A nanobody against a Deefgea BTB domain-containing protein

A tyrosine on a β-strand lies in the middle of this site on a BTB domain-containing protein from Deefgea, with an arginine two residues along. The binder is a nanobody of 113 residues. Every structure and outcome here is computed, not measured.

Target: MAEIKLKRTTWRGAILLEGTEPLMVKVSQASENQLELTSPNALPLDVVMRFYLDVLDASRKNHEYIPMKVKVAESVLVASAHVFRSKLKITQIDEKPLAMLKTALDALN

Starting binder: DVQLVESGGGLVQPGGSLRLSCAASESIASAKLLAWYRQGPGEQRELVAVITRDGDTDYADSVKGRFTISRDNAKNMVYLLMSNLRPEDTAVYYCNRNFRGPWGQGTQVTVSS

This is the structural model for those sequences.
């Protein structure tokens, strides 16, 4: 039985938006198919967005960007902190980027 | 700090081509991600093209099929090949790394008949 286990992270990422600069976000938790992140602005619901996850490589010395497509499943305003907390599903990730994500997740404790 | 200097802009007619260049003050071989942005008159700066360290590329929908980003680590350069230019491509073009500043002066591209 495969269980989706979210791991705590300090990763960052960039959500690509049309017509503007990317939205920089902090990734608080991640798994092979989900992300939890915080952002200064609300994210559009039910819109597939391109996302680049910033992780450390196997040597833990160089950051790597993992491309994927994501969609917001849930989002809440954390009023006391003035940030939005969102759960995203990874809707598309190619084989090589997925292997990179798995390696980065395995490097977390 | 890494400085990135853009060049290669100019005046071109619709349908024309230009290649923009971005020279870095330090090696880009280990740069995680390099990107081109543009800012048109009265508009927000927008992402145009991205190239990762592994060579994966991505483009804004408005330029897909017309623009090509590339990198030459040996020459410490990033390029943007622009084809089939349109008046809407008129902007100051900026090169940057890791999705953030600081920003250079950019290079002006003007597409006008």

Numbering is sequential along each chain, with no antibody scheme. At the outset, the binder's CDR2 faces that tyrosine, target Y52, and its neighbour R50. CDR1 lies against target H63 and Y65, while the framework runs along the target's E18 to P22 loop. Each mutant is a set of binder edits made on the incumbent, the best design so far.

1. The D58E, N98D mutant is predicted to lose much of its affinity. In CDR2, D58 forms a salt bridge with target R50, while N98 in CDR3 only grazes target Y65. Glutamate keeps the charge but carries it farther out, and aspartate adds a charge at 98. The mutant has no reliable pose, so neither edit can be singled out.

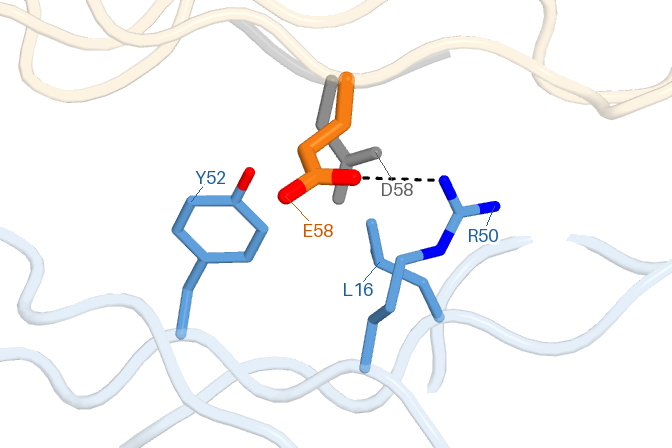
D58E with target L16, R50 and Y52; in the close-ups the old side chain is gray, the new one orange and the target blue. Here and below, any dashes link polar atoms that lie close in one sampled model; the text follows the consensus of the predictions, so the two can differ.

2. Should the binder carry A31V and T57I, its predicted affinity rises. Neither position, in CDR1 and CDR2 respectively, holds a steady contact before or after. Elsewhere, binder K32 gains a salt bridge to target E64, binder D56 settles on target P67, and binder S62 gains a backbone hydrogen bond to target E18. The effect may be indirect, through loop shape. This mutant becomes the incumbent.

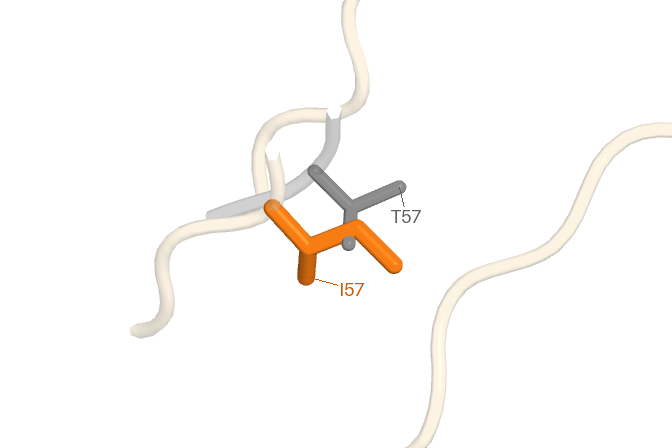
T57I, with no target residue near enough to draw.

3. The K32R, Y59W mutant's modelled binding underperforms the incumbent's. Like the lysine, R32 pairs with target E64 and rests on Y65, and it adds a hydrogen bond to the target's H63 backbone. Position 59 merely brushes target R50 either way. However, binder T52 and D56 lose their contacts with target Y52, and binder S62 its bond to target E18, which may outweigh the gain.

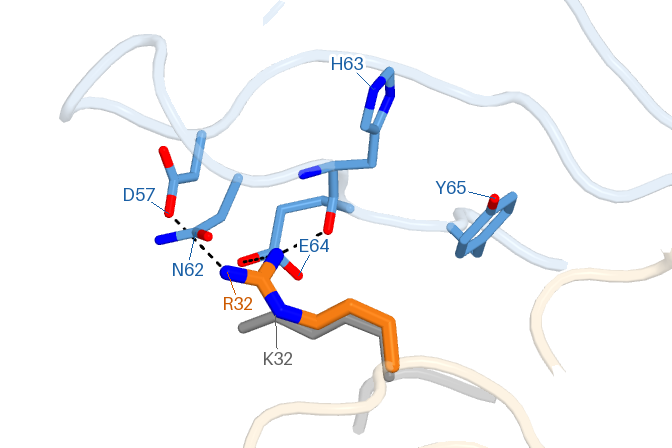
K32R with target H63, E64 and Y65.

4. Predicted binding after D58G and R100M is sharply reduced. D58 lies against target L16, R50 and Y52 and pairs with the arginine; glycine, with no side chain, hardly reaches the site. In CDR3, methionine gives up R100's faint contact with target H63 and Y65. The pose shifts, and the bridge from binder K32 to target E64 breaks. Emptying position 58 is a plausible cause, though not isolated.

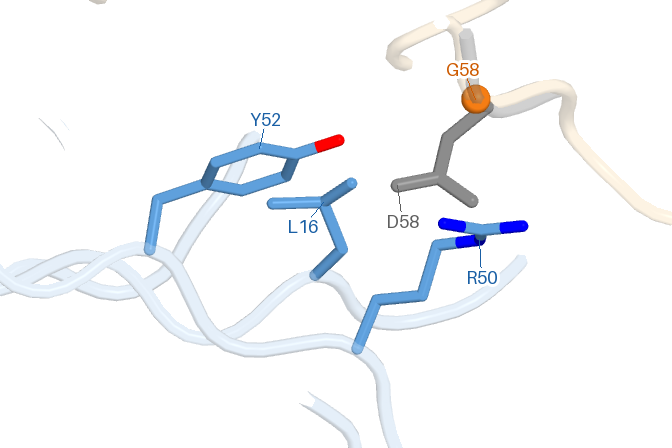
D58G with target L16, R50 and Y52.

5. Next come Y59I and F99L, which greatly diminish computed binding. Y59 is marginal to the interface, but F99 in CDR3 covers target A14, L16, P22, M24, Y52 and Y65. Leucine is also hydrophobic, yet probably lacks the broad, flat face needed to span that patch. No dependable pose emerges.

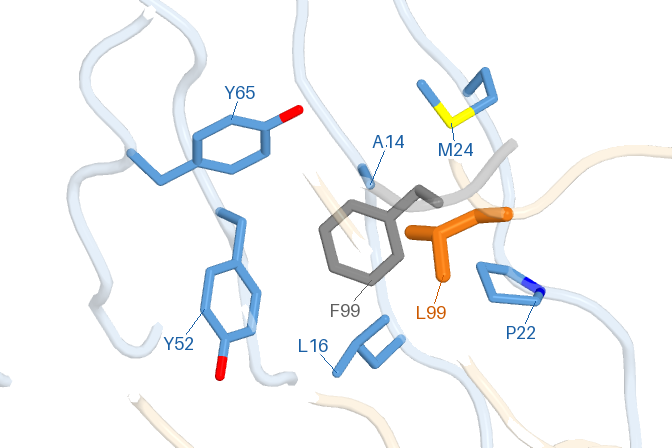
F99L with target A14, L16, P22, M24, Y52 and Y65.

6. The L33F, D58E mutant loses a great deal of predicted affinity, and its pose is uncertain. L33 in CDR1 rests on target Y52 and Y65, where a rigid ring may be too bulky. Glutamate at 58 may again overreach target R50, but it has not been tested alone.

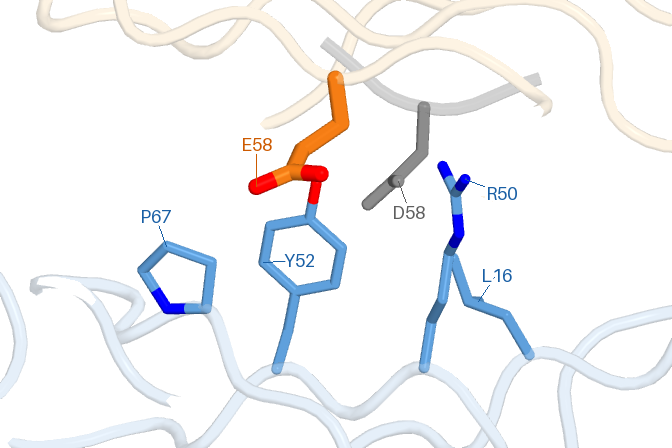
D58E with target L16, R50, Y52 and P67.

7. With D56S and D58S, the binder's affinity is expected to rise. S56 gives up the aspartate's hydrogen bond to target Y52 and most of its contact with P67. S58 trades a salt bridge for a hydrogen bond to target R50. Meanwhile, binder R53 gains a hydrogen bond to the target's H63 backbone, and binder K32 switches from target E64 to target D54. Shedding two closely spaced carboxylates may let CDR2 sit more comfortably. Both serines carry forward in the new incumbent.

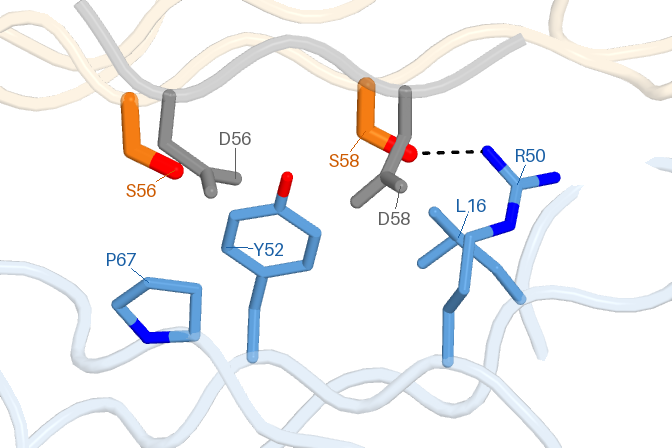
D58S and D56S with target L16, R50, Y52 and P67.

8. In the model, the L33M, R53I mutant falls far short of the incumbent and has no trustworthy pose. Methionine puts a longer, more flexible chain where L33 meets target Y52 and Y65. Isoleucine can reproduce neither R53's salt bridge to target E64 nor its side-chain hydrogen bonding. Either edit could be responsible.

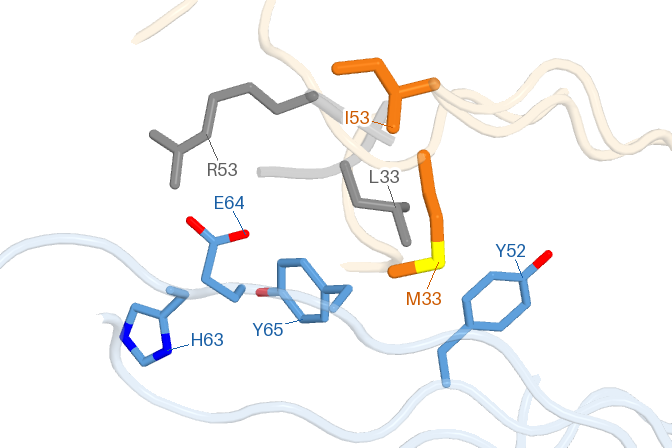
L33M and R53I with target Y52, H63, E64 and Y65.

9. After L33I and F99N, computed binding is much reduced. Isoleucine branches closer to the backbone than leucine, changing the shape offered to target Y52 and Y65. Asparagine puts a small polar amide where F99 covers a largely nonpolar patch. Both edits disturb contacts with the same tyrosines, and no clear pose results.

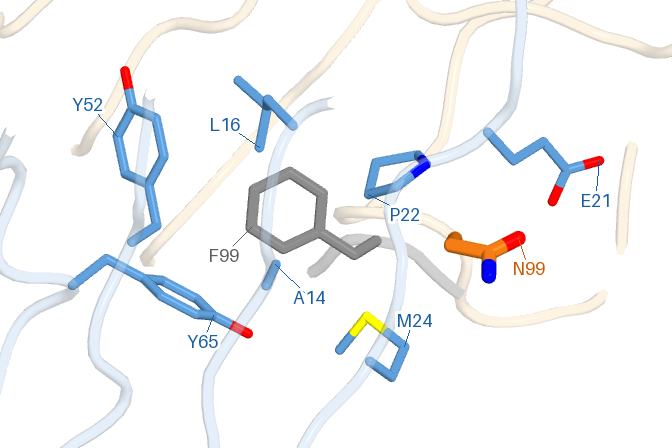
F99N, laid onto the earlier design's pose, with target A14, L16, P22, M24, Y52 and Y65.

10. Here the edits are L33E and S58D, and predicted binding is heavily diminished. E33 still touches target Y65 but loses Y52. D58 recovers its salt bridge to target R50 and its packing on L16 and Y52. Since earlier incumbents tolerate that aspartate, suspicion falls mainly on placing a charge at 33, against aromatic rings.

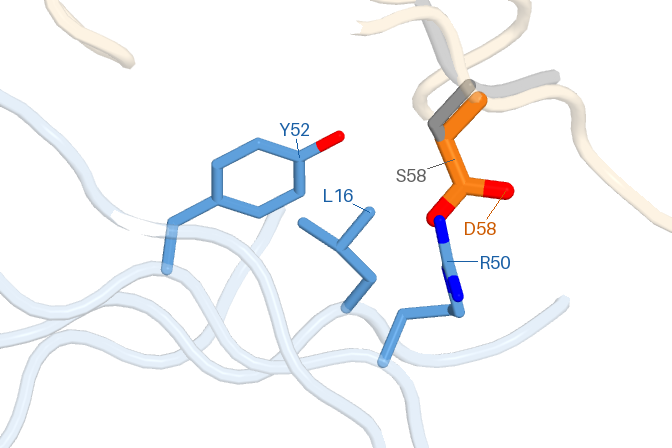
S58D with target L16, R50 and Y52.

11. The L33V, N98R mutant is computed to lose affinity severely. Valine may be too short to reach target Y52 and Y65 as leucine does. Arginine brings bulk and charge beside the binder's F99, where N98 only skims target Y65. Without a reliable pose, these remain conjectures.

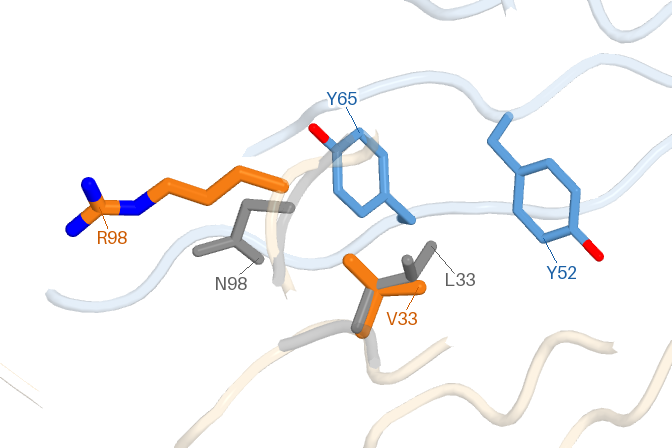
L33V and N98R with target Y52 and Y65.

12. Should the binder carry I57A and F99I, its modelled affinity falls steeply, leaving no settled pose. I57 makes only glancing contact with target Y52, whereas F99 spans the hydrophobic patch. As with leucine and asparagine at 99, the missing ring is the likelier explanation, although alanine at 57 could also alter CDR2.

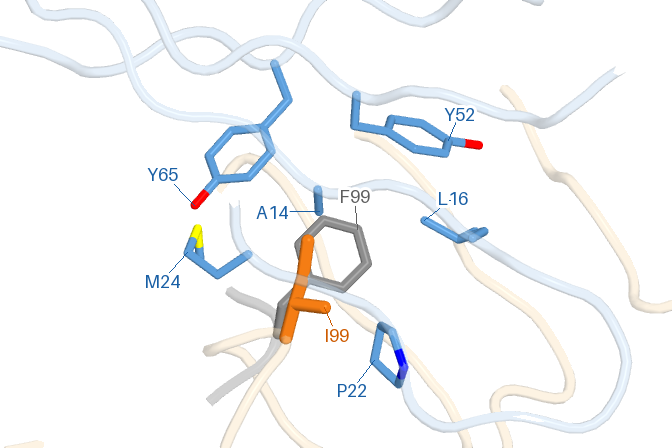
F99I with target A14, L16, P22, M24, Y52 and Y65.

13. The T52L, Y59Q mutant's predicted binding trails the incumbent's by a wide margin. Leucine retains the threonine's contact with target Y52 and also reaches P67, and position 59 keeps a backbone hydrogen bond to target R50. But binder R53 loses its bond to target H63 and its packing on E64, while binder K32 leaves target D54 for the H63 backbone. The larger side chain at 52 may displace neighbouring residues.

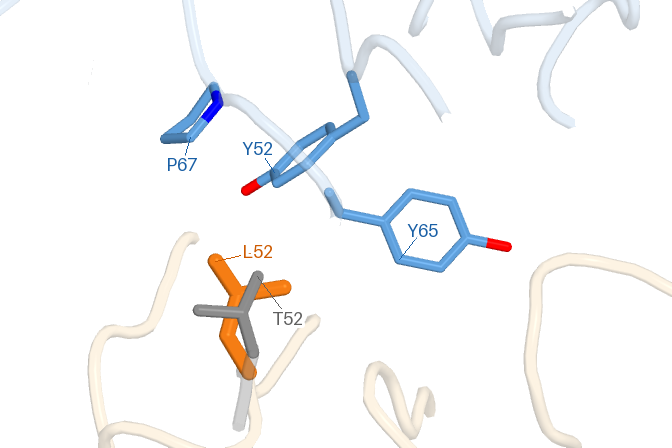
T52L with target Y52, Y65 and P67.

14. Modelled binding after R53H and R100F is reduced. Histidine, shorter and mostly neutral, keeps none of R53's contacts with target H63 and E64. Position 100 has no steady contact as either residue. Binder K32 moves from target D54 to pair with E64, apparently without making up the loss.

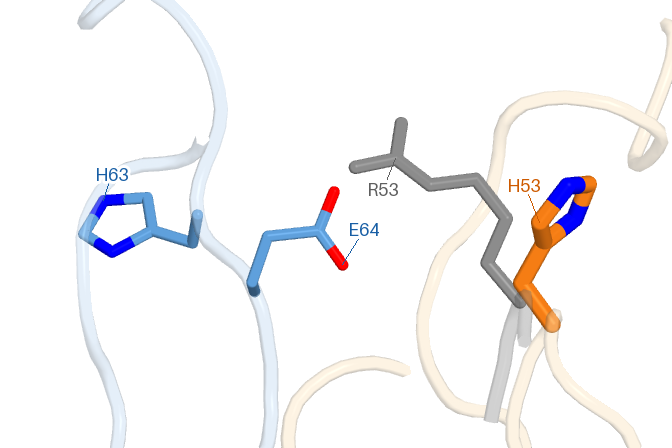
R53H with target H63 and E64.

15. Take next K32F and S58L, which strongly diminish expected binding. Phenylalanine cannot keep K32's salt bridge to target D54, and its ring may crowd target H63 and Y65. Leucine replaces the hydroxyl that bonds to target R50 with nonpolar bulk. The pose is too uncertain to show which matters more.

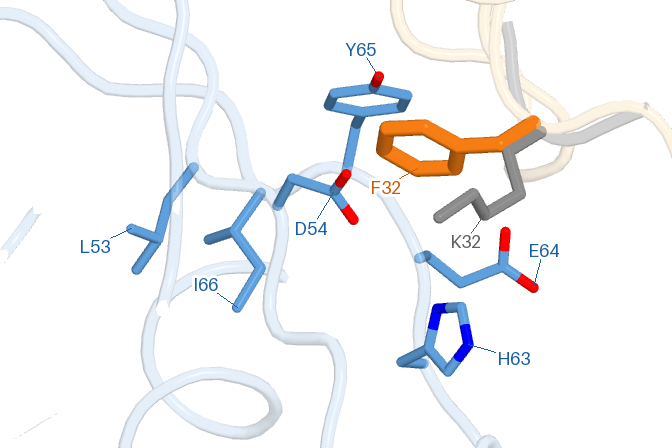
K32F, laid onto the earlier design's pose, with target D54, H63, E64 and Y65.

16. The K32P, S56D mutant gains predicted affinity. Proline forfeits the salt bridge to target D54 but still lies on H63 and Y65, and may stiffen CDR1. The restored D56 regains target Y52 and P67 and now also forms a salt bridge with R50. In the framework, binder Y37, Q44 and S62 pick up target E21, T20 and E18 respectively, although binder R53 lets go of target E64. The credit cannot be divided, and both edits enter the incumbent.

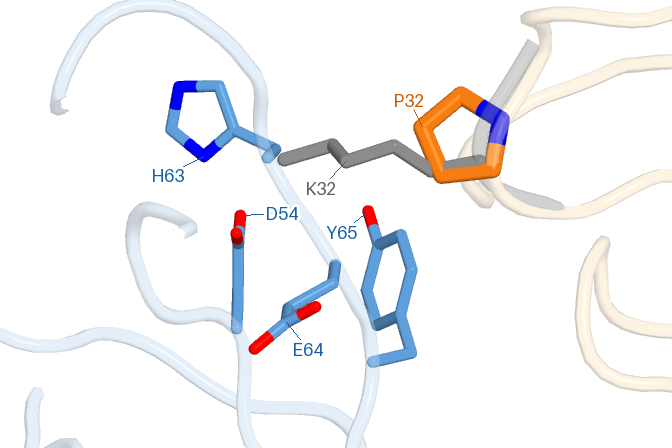
K32P with target D54, H63, E64 and Y65.

17. With L33F and S58N, affinity is expected to fall drastically, and no credible pose is found. S58 now fits against target R50 and Y52 and hydrogen-bonds to both, a geometry the larger asparagine may not match. Phenylalanine at 33 again risks crowding target Y52 and Y65.

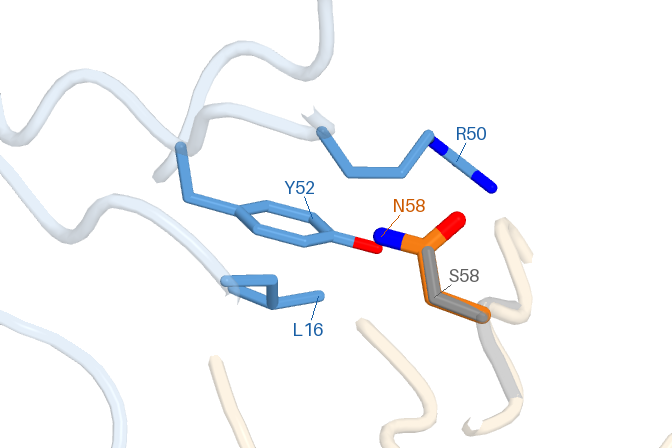
S58N, laid onto the earlier design's pose, with target L16, R50 and Y52.

The best design overall is mutant 16, which differs from the start by A31V, K32P, T57I and D58S. It is predicted to bind far better than the starting nanobody, with a confidently modelled interface.

Final binder: DVQLVESGGGLVQPGGSLRLSCAASESIASVPLLAWYRQGPGEQRELVAVITRDGDISYADSVKGRFTISRDNAKNMVYLLMSNLRPEDTAVYYCNRNFRGPWGQGTQVTVSS

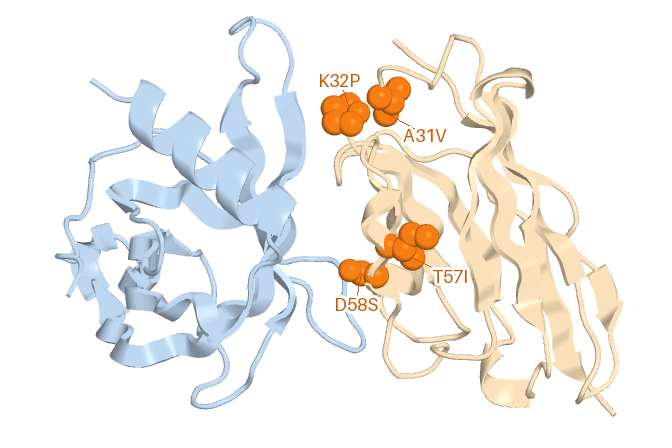
The final complex, with the target pale blue, the binder pale orange and side chains that differ from the start as orange spheres.

What this target wants, according to the predictions, is first a close hydrophobic fit around its Y52 and Y65. They favor phenylalanine at binder 99, extending over target A14, L16, P22 and M24, and leucine at binder 33. Every mutant altering either does far worse, though always alongside a second edit.

Around target R50 and Y52, they favor compact polar residues in CDR2: aspartate at 56 for the charge, serine at 58 for hydrogen bonds and threonine at 52. At the edge of the site, they favor arginine at binder 53, bonding to the target's H63 backbone, and proline at binder 32, where a salt bridge appears dispensable. Binder V31 and I57 are worth keeping as a pair, though direct contacts do not explain their benefit. Framework residues 44 to 47 hold the target's loop, with backbone hydrogen bonds to T20 and E21 and a salt bridge from binder R45 to target E21; no mutant tests them.

The predictions argue against removing the ring at binder 99, changing the shape or charge at 33, enlarging 52, or putting glycine or anything longer than aspartate at 58. Asparagine and leucine there are also suspect. An added contact is a poor guide when it costs contacts nearby.